Client: How does a small protein grip a surface that offers methionines, prolines and aromatic rings right beside a cluster of glutamates and scattered basic groups? That is the problem at this site on a DUF7878 domain-containing protein from Bacillaceae.

The target is: MFRSKHNIPKVKFDYKFTSDESDIPMKMRKGPSVAMRVEGELEIKINEITYFKENIALLEFYVSLNEWIKKNKKKNKVTEYRYYTMEYEKGEPIISLIPFDYKARLTTIWETQQLYNVFDLDYITEQMEISRKKLGRDIEHHYRISLKSFVGKIPLRKY

The starting minibinder, 90 residues long, is: MEENSEEKEIVAYLAFWRFMRIARIILKDLSKNSPNYEEMEEAFNEFKESVKDAFEDLLENGDPDEEKFINIAKELLKEFIKKIKEILDR

Co-folded model of the target and the binder:
Amino acid sequence: MFRSKHNIPKVKFDYKFTSDESDIPMKMRKGPSVAMRVEGELEIKINEITYFKENIALLEFYVSLNEWIKKNKKKNKVTEYRYYTMEYEKGEPIISLIPFDYKARLTTIWETQQLYNVFDLDYITEQMEISRKKLGRDIEHHYRISLKSFVGKIPLRKY
Amino acid sequence: MEENSEEKEIVAYLAFWRFMRIARIILKDLSKNSPNYEEMEEAFNEFKESVKDAFEDLLENGDPDEEKFINIAKELLKEFIKKIKEILDR
Repeated sequence: MFRSKHNIPKVKFDYKFTSDESDIPMKMRKGPSVAMRVEGELEIKINEITYFKENIALLEFYVSLNEWIKKNKKKNKVTEYRYYTMEYEKGEPIISLIPFDYKARLTTIWETQQLYNVFDLDYITEQMEISRKKLGRDIEHHYRISLKSFVGKIPLRKY
Repeated sequence: MEENSEEKEIVAYLAFWRFMRIARIILKDLSKNSPNYEEMEEAFNEFKESVKDAFEDLLENGDPDEEKFINIAKELLKEFIKKIKEILDR
């Protein structure tokens, strides 16, 4: 009936840390509690319009993305992404990516407004992987920490 | 032993997230369609910072007291809930 009119939605994952290295006490830098200070505002824009904007645990978000990408590589396909935060209901993800055919729907329970949220699967997957890589580097540079020393030692609950 | 201190830190760390979960659920449930959401969010952020400060004080002591931290966080949560109710009653 209707056709896509060449408007493929574009997504951006922007974040702003709300703390820095000086806000992490020396004792916390040696343990998993550093995750309590690695936080900030995540903003997701679709076609430059805000879709999600919340202060979240950005290290937790990074770990969730990292685990999803590892799962996709192991299964050789794009699986459903569901971000469950320890700051909310255990059974309700705050951000999800739901693949179908060659597309995916990016959903949130905390949308700022209703927007068209269906993307080309390869495009959105690549954007999320780029965001995961950039977020990881930015956490390490901003806080002067090595994520390798914490991976597998951070007691982040999995759902 | 560092293992005992690490164990207490993990207990307090998990408790911290439990308090954040409780507070954010309250915020989202009570602020739904509220004209005062920004003020409630500020109260939530103040609560978070207070609990983080209490956690950091726990770590600065050479003998962490996770039970004391949890009790402080409970009192801070009560203060947060009271402030949210006051905002709602305006």

Consultant: Every structure and binding effect here is computed, and none is measured. The binder presents two helices. The first lays Y13, F16 and W17 against the target's M36 and reaches its E87–Y88 loop with R24. The second sets F55 and L59 against target M28 and brings charged side chains to target R37 and E39.

Client: What does K48R do in the second helix?

Consultant: Computed binding holds steady. Arginine keeps the lysine's salt bridges to target E39 and E87 but drops its hydrogen bond to N55, which suggests that the charge matters more than that bond. The starting design remains the running best.

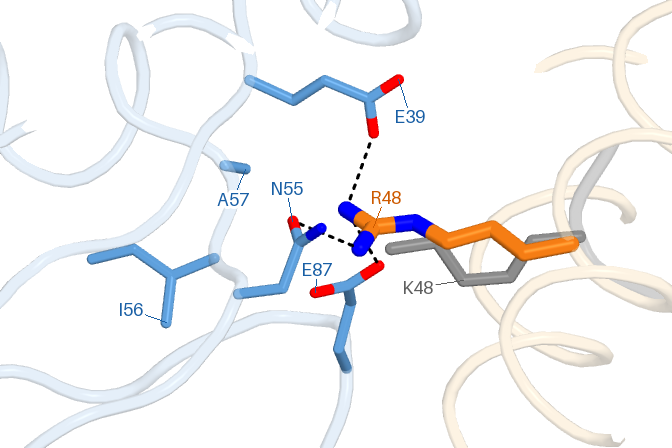
Binder replacement K48R beside target E39, N55 and E87, with the old side chain gray, the new one orange and target residues blue. Only one of the repeated predictions is pictured each time, with dashes for its possible hydrogen bonds; the text goes by what most predictions agree on, which may be fewer bonds.

Client: And E9F+E49M, one replacement in each helix?

Consultant: Predicted affinity falls sharply, and the mutant is set aside. E9 donates nothing itself but accepts a hydrogen bond from target S33, while E49 pairs with target R37. Hydrophobic side chains can do neither. However, the mutant has no reliable modelled position on the target, so its contacts are unknown, and the blame cannot be divided.

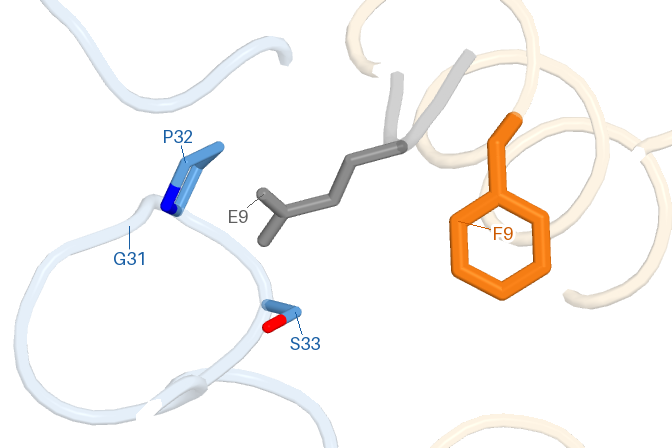
E9F, overlaid on the earlier design's pose, near target G31, P32 and S33.

Client: What about E56D+E60A in the second helix?

Consultant: Computed binding goes up. The shorter aspartate keeps the salt bridge to target R37 while giving up contact with P25 and M28. E60 only grazes target K27, and alanine makes no lasting contact. Elsewhere, binder E9 pairs with target K27 and binder L59 reaches P25, although E49 loses its bridge to R37. The helices may settle more comfortably, but neither replacement can be credited alone. This mutant becomes the running best.

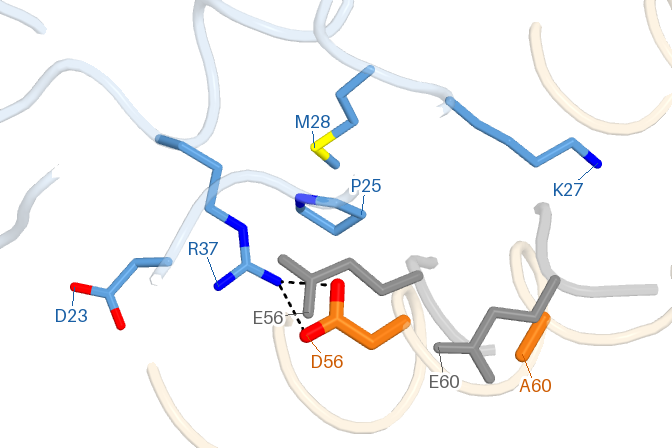
E56D+E60A with target P25, K27, M28 and R37.

Client: How does Y13F+K28M compare with that?

Consultant: Predicted affinity falls, so neither replacement is kept. Phenylalanine touches the same target residues as tyrosine: P32, S33, M36 and P155. Methionine stays against target Y88 and W110 but cannot form the lysine's salt bridge to E54. Each replacement removes a polar group, and this mutant cannot tell us which loss matters.

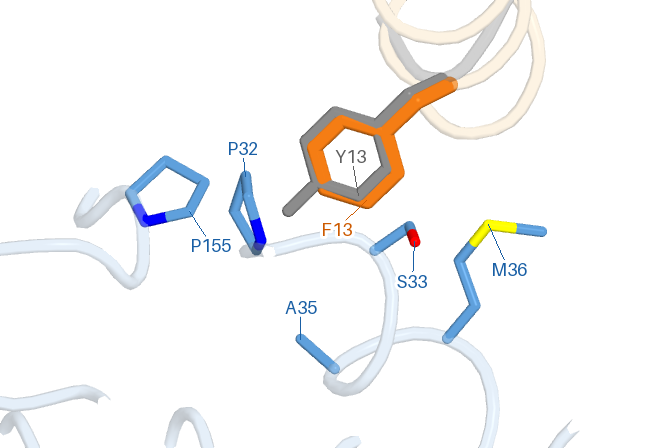
Y13F among target P32, S33, M36 and P155.

Client: Suppose the first helix takes M20I+K28A.

Consultant: There is no real change in computed binding. Isoleucine rests against target E87, which the methionine scarcely reaches, while alanine gives up all of the lysine's contacts with target E54, Y88 and W110. Binder E6 also gains a salt bridge to target K153. Gains may offset losses, or K28 may contribute little. The running best stands.

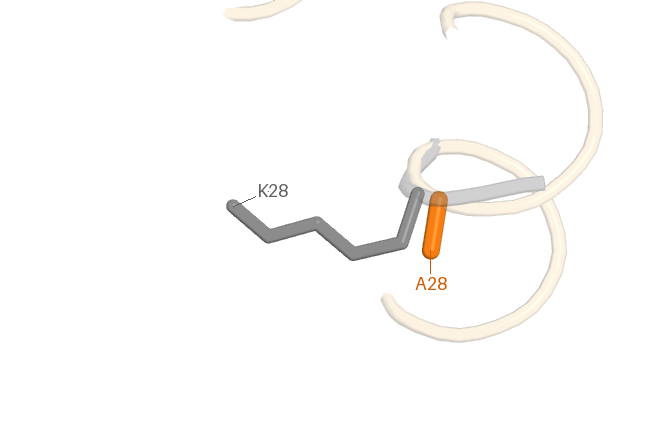
K28A, with the old binder overlaid on the new pose and no target residue close enough to be drawn.

Client: What happens with R21S in the same helix?

Consultant: Predicted affinity rises. The arginine lies against target E87 and Y88, but close to the like charge of target R157. Serine removes that pairing, touches E87 and E89, and hydrogen-bonds to the E89 backbone. A small polar group probably suits this loop by fitting closely without repulsion. R21S joins E56D+E60A in the running best.

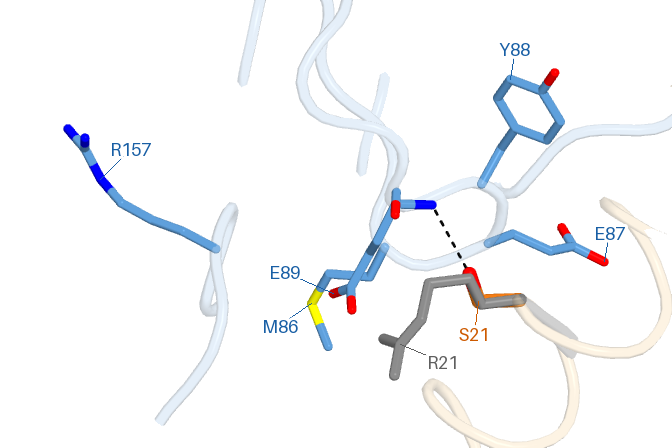
R21S beside target E87, Y88, E89 and R157.

Client: Then K28A+K32E, which extends into the binder's following loop?

Consultant: Computed binding goes down steeply, and the pair is not carried forward. Alanine again loses target E54, Y88 and W110, and the hydrogen bond from binder D29 to Y88 disappears. Position 32 has no persistent contact with either side chain. Since K28A is tolerated alongside M20I, I suspect the added negative charge near an acidic surface, but K32E is not isolated here.

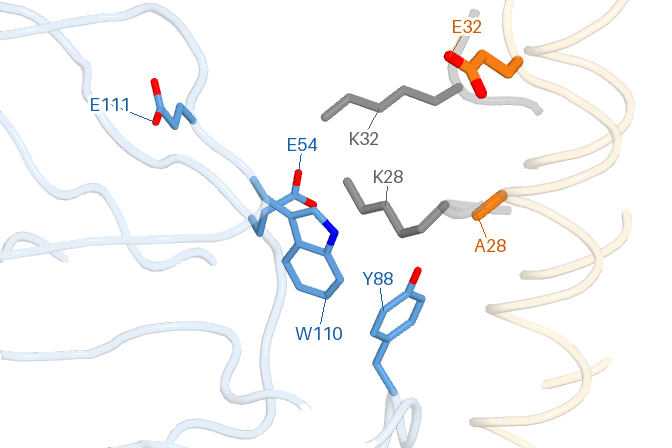
K28A+K32E near target E54, Y88, W110 and E111.

Client: And K32R by itself?

Consultant: It leaves predicted affinity about level. Neither lysine nor arginine holds on to the target, and the charge stays the same. That fits an electrostatic role at a distance without proving one. The running best keeps K32.

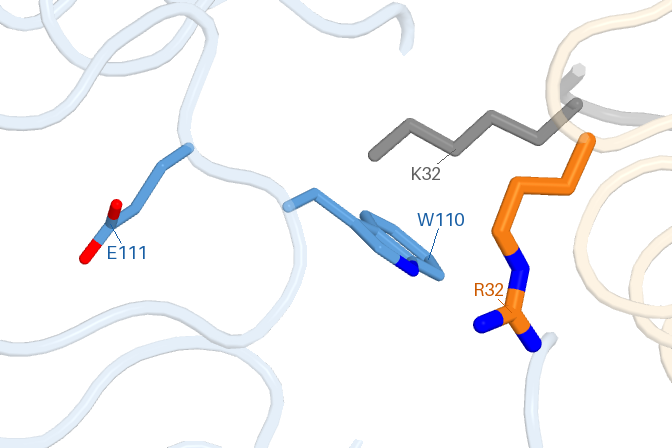
K32R with target W110 and E111.

Client: What does K28M do alone?

Consultant: Computed binding is essentially unchanged, so the lysine stays. Methionine still lies against target Y88 and W110, and the salt bridge to E54 appears dispensable. This points toward Y13F as the cost in Y13F+K28M, although the running best has changed since then.

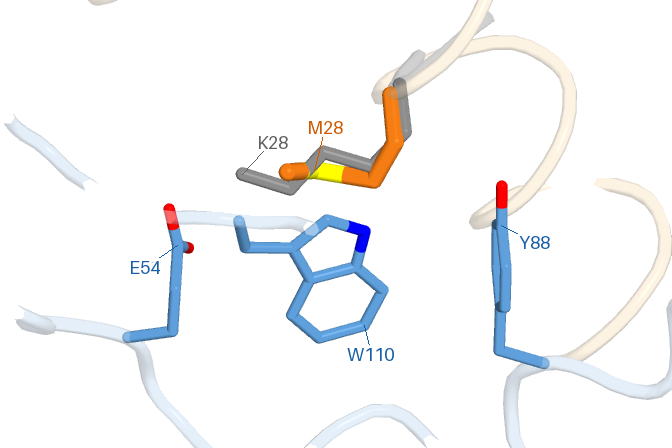
K28M beside target E54, Y88 and W110.

Client: How does S21V fare?

Consultant: Predicted affinity falls a long way, and serine is retained. Valine has no hydroxyl to offer the target's E89 backbone, and its branched shape may crowd the loop. That is only inference, because no trustworthy bound arrangement emerges for this mutant.

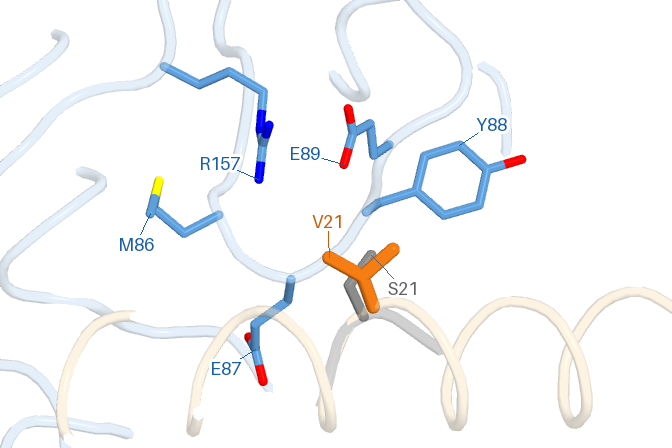
S21V with target E87, Y88, E89 and R157.

Client: What about I10L+Y13F, early in the first helix?

Consultant: Down goes computed binding, leaving the running best in place. Leucine brushes target P32, where isoleucine has no regular contact. Phenylalanine keeps the tyrosine's neighbors and adds target P32 and A35, but binder W17 loses M36 and A57 while gaining P155. Both mutants containing Y13F fare worse in the predictions, hinting that tyrosine helps seat this helix, though Y13F never appears alone.

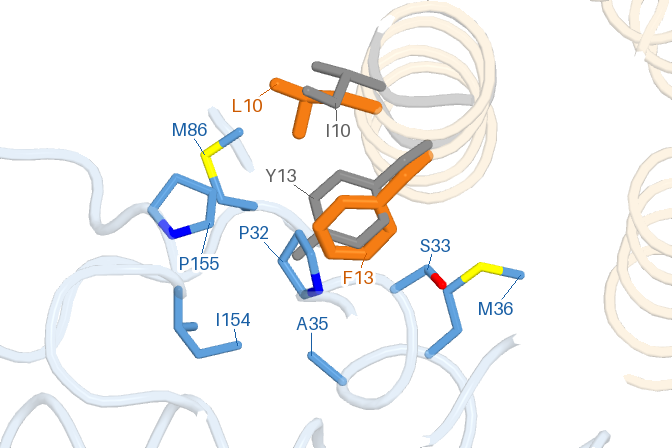
I10L+Y13F near target P32, S33, A35, M36 and P155.

Client: M20K puts a positive charge by target E87. What follows?

Consultant: A large fall in predicted affinity, so methionine stays. Lysine keeps the contact with E87 and adds a salt bridge, but binder R24 no longer nestles against that residue and binder S21 loses some contact with target E89. Binder R24 and K48 already pair with E87, so another cation may crowd them or be costly to strip of water. Uncharged isoleucine, by contrast, is tolerated in M20I+K28A.

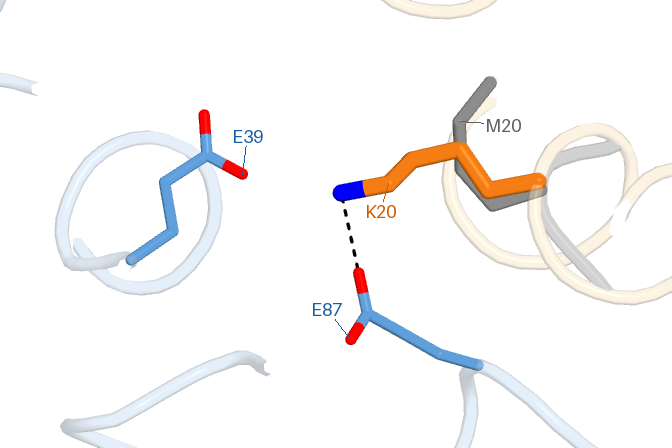
M20K beside target E39 and E87.

Client: And I25Y, further along that helix?

Consultant: Computed binding goes down heavily, and the replacement is dropped. Isoleucine touches target Y88 and K90, whereas tyrosine reaches only K90. Binder K28 also loses Y88, and binder S21 loses E87. The ring is probably too bulky to sit against this loop, and a new salt bridge from binder R18 to target E89 does not compensate.

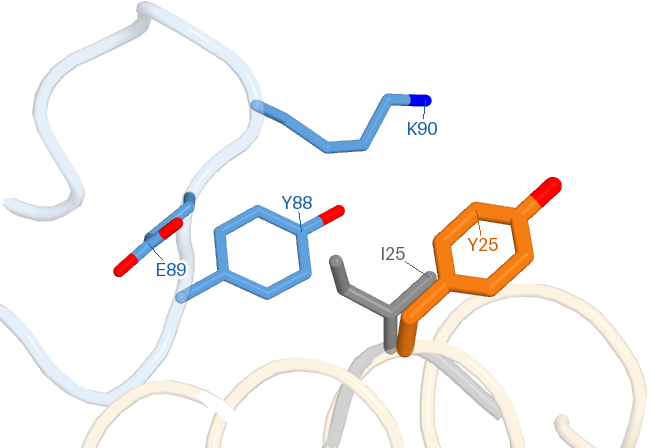
I25Y with target Y88, E89 and K90.

Client: What is the effect of R24K?

Consultant: Predicted affinity hardly moves. Lysine loses the arginine's salt bridge to target E87 and its hydrogen bond to the N55 backbone, yet still lies along E87, Y88 and W110. The long side chain filling that space may matter more than those polar bonds. The running best retains arginine.

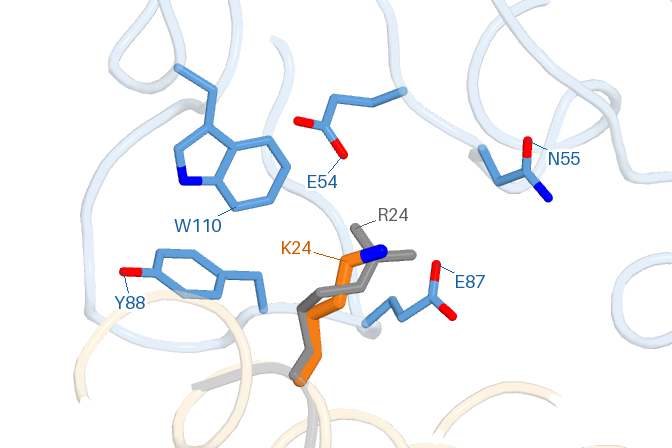
R24K among target E54, N55, E87, Y88 and W110.

Client: And K52W, in the second helix?

Consultant: With tryptophan, computed binding goes down by a wide margin. The lysine forms a salt bridge to target E39, and its backbone hydrogen-bonds to target R37, despite the nearby like charge. Tryptophan touches target M36, R37 and E39 but makes neither bond. It seems a poor trade to cover charged groups with a ring, and K52 is kept.

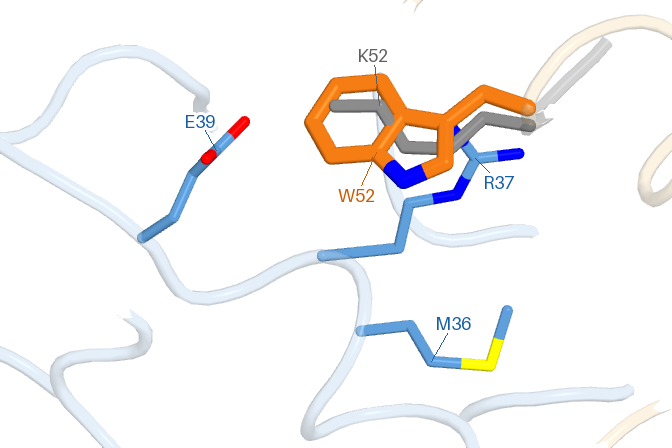
K52W against target M36, R37 and E39.

Client: Which design comes out best overall?

Consultant: The one carrying R21S+E56D+E60A. Its predicted affinity is far above the starting design's, and its interface is modelled with confidence.

Its sequence is: MEENSEEKEIVAYLAFWRFMSIARIILKDLSKNSPNYEEMEEAFNEFKESVKDAFDDLLANGDPDEEKFINIAKELLKEFIKKIKEILDR

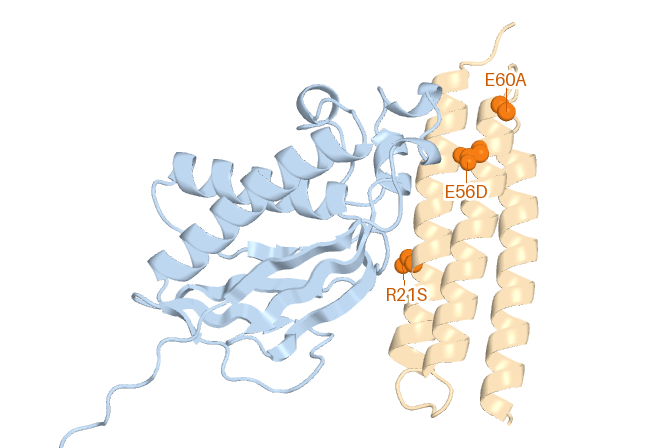
The whole final complex, with the target pale blue, the binder pale orange and the side chains that differ from the start as orange spheres.

Client: So what does this target want from a binder?

Consultant: The predictions favor a hydrophobic patch around target M36 and M28, supplied by binder Y13, F16, W17, F55 and L59, though most of these are never varied. Against the target's loop from E87 to K90, they favor an uncharged side chain at binder position 20, a small hydrogen-bonding serine at 21, a compact aliphatic at 25 and a long arginine or lysine at 24. On the second helix, they favor positive charges at 48 and 52 facing target E39, and aspartate at 56 facing R37, together with alanine at 60. Position 28 is more forgiving.

They disfavor arginine or valine at 21, lysine at 20 and large rings at 25 or 52. On the weaker evidence of paired replacements, they also argue against removing the hydroxyl at 13, placing an acid at 32, or making both 9 and 49 hydrophobic.